Shaping a minibinder against a bacterial demethylase

This site on a bacterial demethylase poses a problem of mixed chemistry. Greasy helical side chains lie next to positive charges and a glycine-rich loop that offers both backbone polar groups and an aromatic ring. A binder has to cover the nonpolar parts while giving the polar ones suitable partners. All structures and binding effects here are computed estimates, and only experiments could confirm them.

Target sequence: MIEKFKTKVGWTVYKIPAIKTTLWGGFGICDHCNSSTDFGYLIPVLNHYCCEKCFRDWEKTARFYPEDLEVENKRIKYYENILNIIEKRGKE

Starting binder, 92 residues: SEDEELRIIIKLMIEINELFRALAKKPNEELIEAVRETLKKLKEYIEKLFESTDDEELKELLKHFRNWVRRARRLLRRFERQERRSRRAERQ

Backbone model:
């Protein structure tokens, strides 16, 4: 199950099974530590997939920069468009 | 059909993801070669469908999968380096 949420400082994150990251351009391998994971965190503003440890480490020091919100929104729209295309064609 | 070809592409991407997860646990020349050969097959399916389709939405998805292949090749090269370093360490 993909869980979309916002961090304390306001960034959008998807908690996602590693196998489902394939649809959005991932491999289930943490971009920070290269560990394999069963679940991880896709962070649109960074364009990173992280294991839980690396996500929590990032979250501790992350700051909100309003000027990067446009980048985040563009990537959210991109990811969700790709998923929508795949789901629509799968139903047909 | 185009939908059948798309399902094959997605299946190959999932297979590569599983191979990468295994590689992240232990460097392995046989798994590296399996990824290399599966990526070659995946690229061929992507390009064949891209050349044959007039569906602009499907072309957008296939461009996303081209980028996926590019990123997968970069990750494969990191595992190749890791495997070579492991062999050197065992010889010393």

The binder meets the target mainly through its first and third helices. Each candidate is made from, and compared with, the best design so far, called the parent sequence.

The first candidate changes Leu6 to Thr and Ala72 to Leu. The original residues rest on target Arg89 and Phe27, respectively. The modelled interface deteriorates. Leu72 still meets Phe27, but Thr6 has no steady contact, perhaps being too short. Either edit could be responsible.

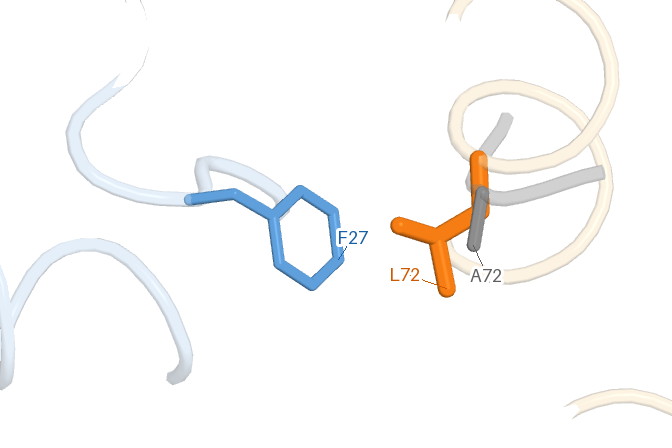
Ala72 to Leu beside target Phe27, with the old side chain gray, the new one orange and target residues blue. Each close-up shows one of several predicted models, with close polar atoms joined by dashes; the description keeps to bonds found in a majority of the models.

Next comes Ile14 to Tyr, at a first-helix position that only grazes target Thr22. The modelled interface improves, and this becomes the parent sequence. Tyr14 lies against target Ile19 and Thr22, so its larger ring probably covers surface that isoleucine could not reach.

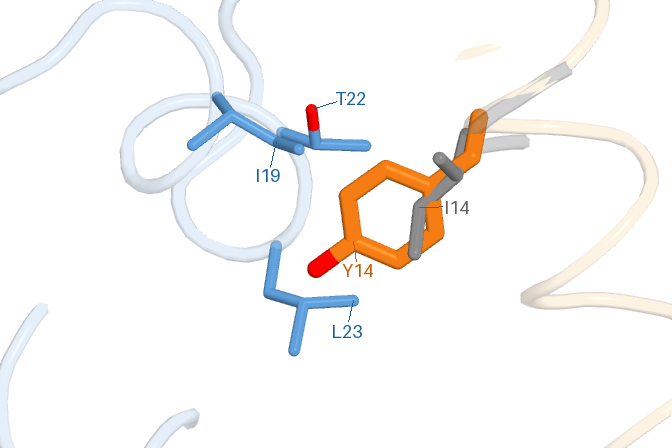
Ile14 to Tyr with target Ile19, Thr22 and Leu23.

Asp3 to Asn is paired with Phe20 to Met. Asp3 forms a salt bridge with target Arg89, and Phe20 touches target Phe27. The modelled interface improves, and both edits are kept. Asn3 lies along Arg89 and hydrogen bonds to its side chain and backbone, while Met20 still meets Phe27. An amide both donates and accepts hydrogen bonds, which may offset the lost charge, though neither edit is tested alone.

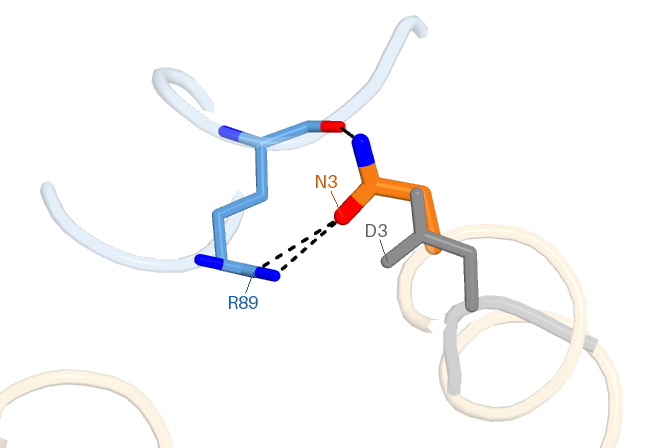
Asp3 to Asn beside target Arg89.

Leu58 to Ala and Ala72 to Asn alter third-helix residues that touch target Arg89 and Phe27, respectively. The modelled interface deteriorates sharply. Both replacements hardly reach their partners, suggesting a loss of nonpolar contact at either end of the site.

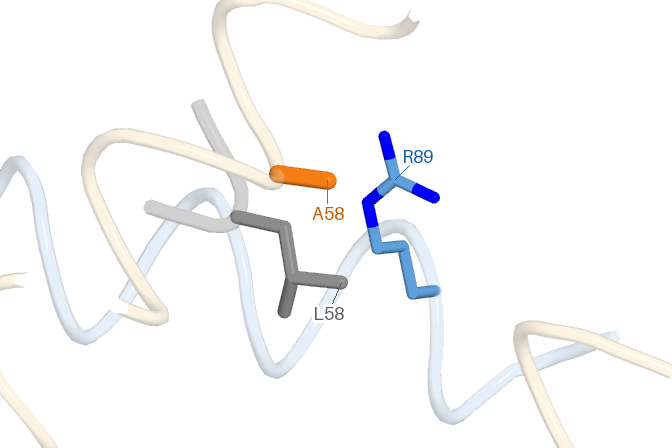
Leu58 to Ala beside target Arg89.

Another candidate combines Met13 to Asn with Trp68 to Gln. Both original residues touch target Thr22; Trp68 also hydrogen bonds to its backbone and covers target Gly25 and Phe27. The modelled interface holds roughly level, and the parent sequence stays. Asn13 only brushes Thr22, and Gln68 keeps just Gly25. New hydrogen bonds elsewhere, including binder Asn17 to target Thr21, may compensate.

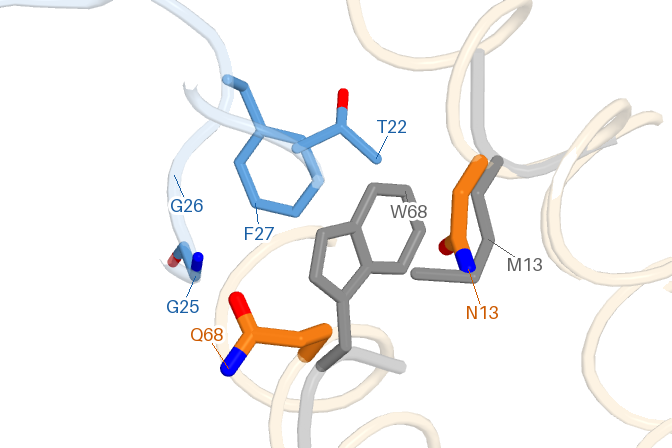
Trp68 to Gln and Met13 to Asn with target Thr22, Gly25, Gly26 and Phe27.

Tyr14 to Glu comes with Arg21 to Tyr. Tyr14 covers target Ile19, Thr22 and Leu23. Arg21 touches target Ala18, Phe27 and Ser36, hydrogen bonds to the Thr37 backbone and forms a salt bridge with Asp38. The modelled interface deteriorates. Glu14 retains only Thr22, while Tyr21 meets Ser36 and Thr37 and hydrogen bonds to Asp38. Lost nonpolar cover and the missing salt bridge are both plausible causes.

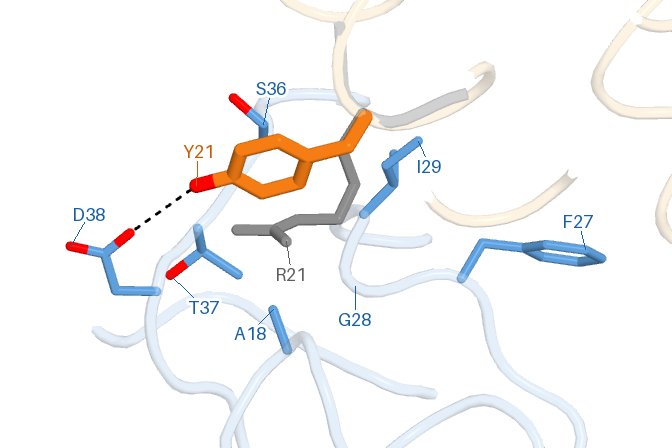
Arg21 to Tyr with target Ala18, Phe27, Ser36, Thr37, Asp38 and nearby residues.

Leu6 to Phe changes a single residue lying against target Arg89. The modelled interface deteriorates greatly. Phe6 still reaches Arg89, but binder Ile10 loses target Ile86 and binder Met13 loses target Thr22. The rigid ring may disturb how the first helix sits.

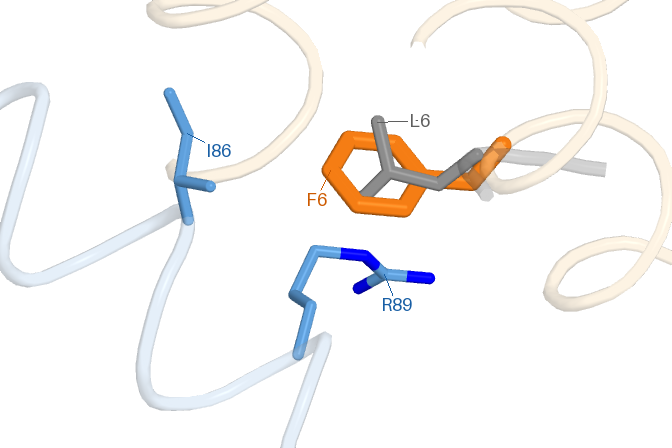
Leu6 to Phe with target Ile86 and Arg89.

Leu6 to Arg revisits that Arg89 contact, alongside Asn17 to Tyr. Asn17 touches target Ile19 and Phe27 and hydrogen bonds to Thr22 and the Gly26 backbone. Again the modelled interface deteriorates. Tyr17 spreads over more surface and bonds to the Ile19 backbone, but loses both earlier hydrogen bonds. Arg6 bonds to the Arg89 backbone, while binder Glu2 and Asn3 lose contacts with that arginine. Either disruption may outweigh the gains.

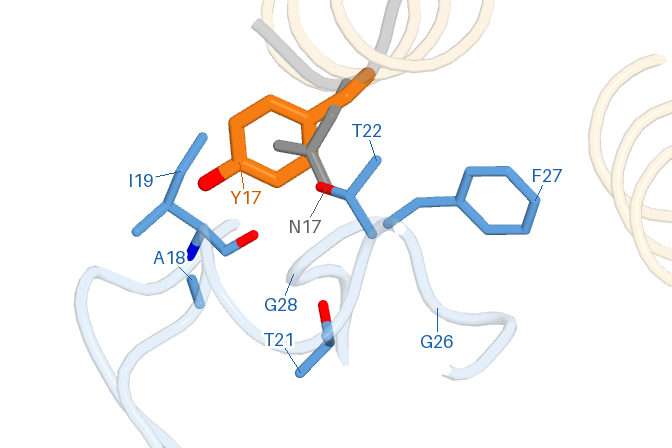
Asn17 to Tyr with target Ile19, Thr22, Gly26, Phe27 and their neighbours.

Ala24, which touches target Ile29, changes to Thr, and Glu57, salt-bridged to target Lys88, changes to Trp. The result is a steep deterioration of the modelled interface. Thr24 adds a hydrogen bond to target Ser36, and Trp57 rests on target Ile85. Losing the charge pair may be costly, but crowding at position 24 could also contribute.

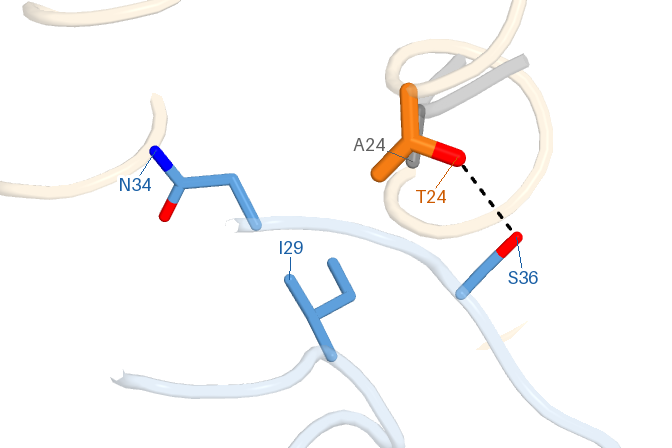
Ala24 to Thr with target Ile29, Asn34 and Ser36.

Leu61 to Val is tried with Arg71 to Lys. Leu61 touches target Ile82, Ile85 and Ile86; Arg71 meets target Gly25 and Phe27 and hydrogen bonds to the Gly25 backbone. The modelled interface improves, and both edits join the parent sequence. Val61 gives up Ile82, Lys71 keeps the hydrogen bond and Phe27, and binder Phe65 now reaches target Leu23 and Ile86. The smaller side chains may together let the third helix settle more snugly.

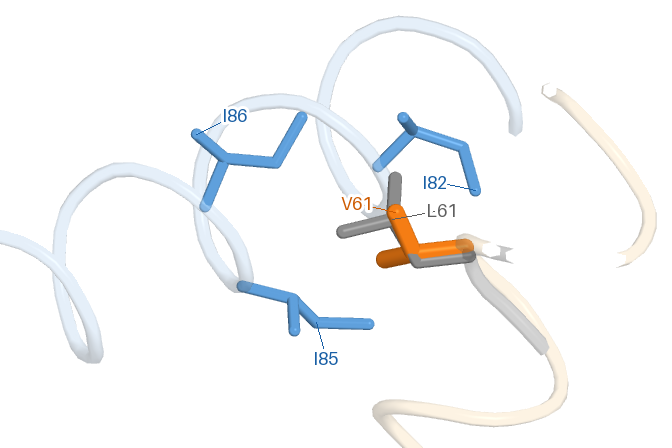
Leu61 to Val with target Ile82, Ile85 and Ile86.

Leu58 to Gln and Leu75 to Val follow. Leu58 lies along target Arg89, and Leu75 spans target Phe27 and Ile29. Here the modelled interface deteriorates. Gln58 keeps its partner, but Val75 no longer reaches Ile29. Greater polarity at one position or shorter reach at the other could account for it.

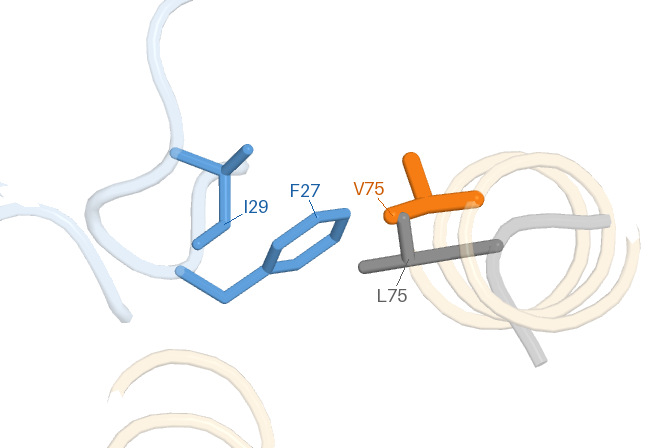
Leu75 to Val with target Phe27 and Ile29.

Val61 to Lys alters the residue facing target Ile85 and Ile86. The modelled interface deteriorates severely. No reliable binding arrangement emerges, so new contacts cannot be described. A likely cause is the cost of burying a charge among isoleucines, near the target's positive Arg89.

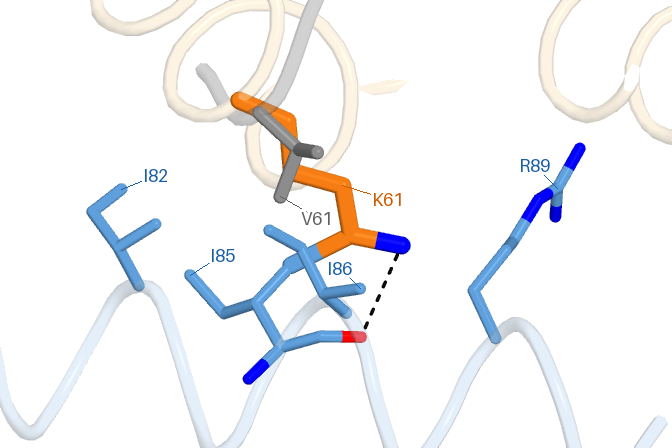
Val61 to Lys with target Ile82, Ile85, Ile86 and Arg89.

Trp68 to Phe replaces a ring that covers target Thr22, Gly25 and Phe27 and hydrogen bonds to the Thr22 and Gly26 backbones. The modelled interface improves, and the edit is carried forward. Phe68 keeps all three packing partners without those bonds, while binder Ile10 gains target Ile86 and binder Ile16 gains Phe27. Together with the earlier glutamine result, this suggests that tryptophan is dispensable and a compact ring fits better.

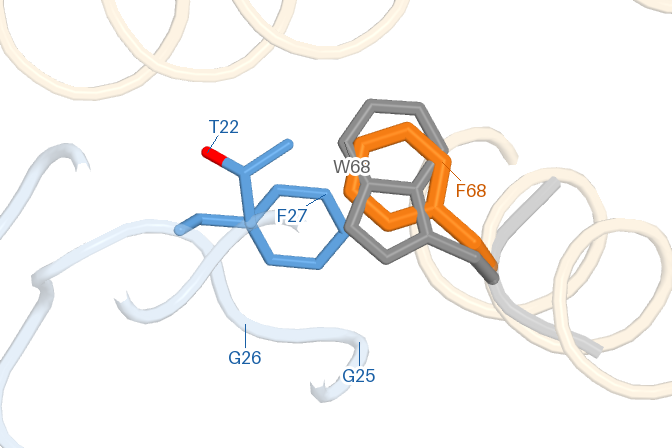
Trp68 to Phe with target Thr22, Gly25, Gly26 and Phe27.

Arg21 to His edits a residue that now touches target Ala18, Phe27 and Gly28, with a backbone hydrogen bond to Ser36. The modelled interface deteriorates. His21 bonds to the Phe27 and Gly28 backbones but loses Ala18, and binder Asn17 loses two hydrogen bonds. As with tyrosine, a ring seems a poor substitute for arginine's flexible reach.

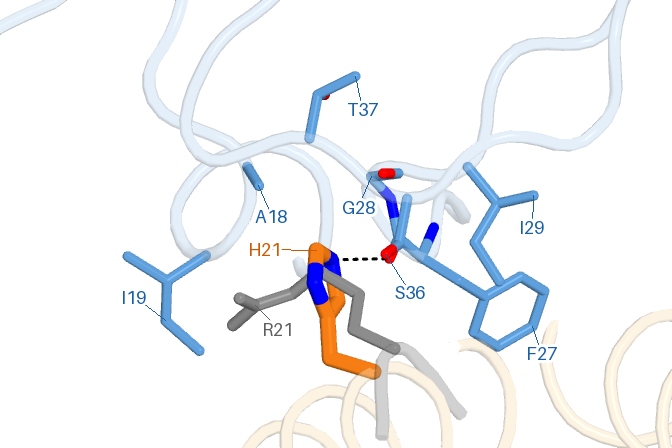
Arg21 to His with target Ala18, Phe27, Gly28, Ser36 and nearby residues.

Met13, resting on target Thr22, changes to Arg. The modelled interface deteriorates substantially. Arg13 adds a hydrogen bond to the Thr22 backbone, but binder Ile10 and Ile16 lose target Leu23 and Phe27, respectively. Since asparagine was tolerated here in a paired edit, bulk or charge is a likelier problem than polarity alone.

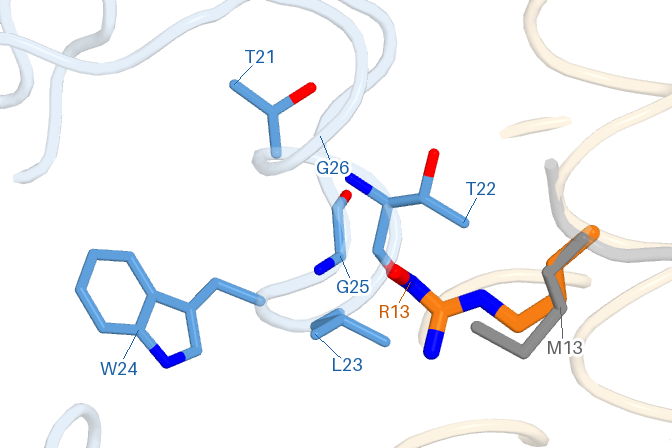
Met13 to Arg with target residues Thr21 through Gly26.

Ile16 to Val accompanies Ala24 to Gly. Ile16 touches target Phe27, and Ala24 touches target Ile29 and Ser36. The modelled interface is essentially unchanged, and neither edit is kept. Val16 retains Phe27, while Gly24 merely skims Ser36. Binder Leu75 picks up Ile29, possibly making up the difference.

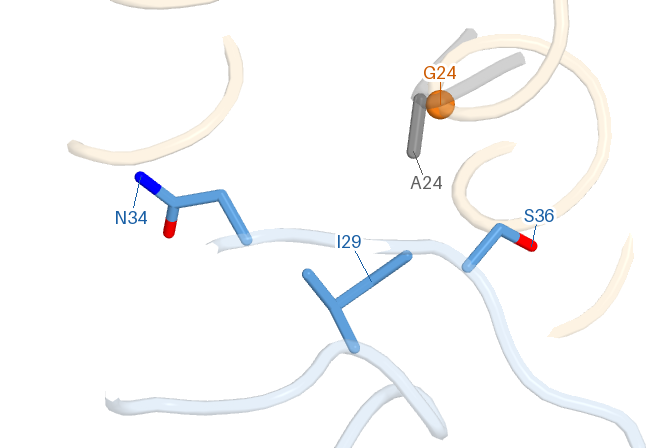
Ala24 to Gly with target Ile29, Asn34 and Ser36.

Lys25 to Arg changes a residue lying against target Ser36. Little changes in the modelled interface, so the parent sequence stands. Arg25 hydrogen bonds to Ser36, but at this edge of the site water may serve equally well.

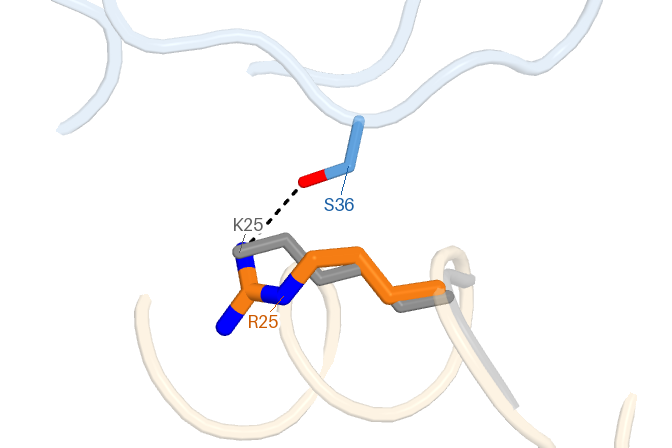
Lys25 to Arg beside target Ser36.

The best design overall carries Asp3 to Asn, Ile14 to Tyr, Phe20 to Met, Leu61 to Val, Trp68 to Phe and Arg71 to Lys. Its interface is confidently modelled and predicted to be far better than the starting one.

Final binder: SENEELRIIIKLMYEINELMRALAKKPNEELIEAVRETLKKLKEYIEKLFESTDDEELKEVLKHFRNFVRKARRLLRRFERQERRSRRAERQ

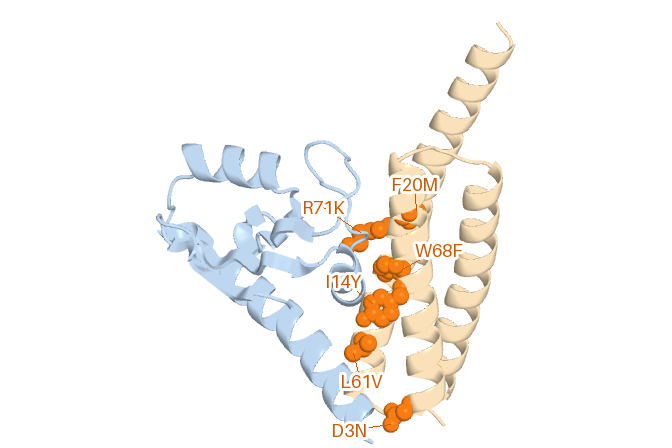
The final complex, with the target pale blue, the binder pale orange and side chains that differ from the start as orange spheres.

The predictions favor well-fitted nonpolar cover in two places. Around target Ile19, Thr22 and Phe27, they favor tyrosine at binder position 14 and phenylalanine at 68, the two gains isolated by single edits. Against target Ile85, Ile86 and Arg89, they favor aliphatic side chains: leucine at binder position 6 and, on the evidence of paired edits, leucine at 58 and valine at 61.

They also favor keeping the binder's flexible Arg21 and, less certainly, its polar partners: Asn3 for target Arg89, Asn17 for target Thr22 and its neighbours, Glu57 for target Lys88, and Lys71 for the target Gly25 backbone. They argue against positive charges at binder positions 13 and 61, rings at 6 and 21, and any new hydrogen bond that comes at the expense of neighbouring contacts.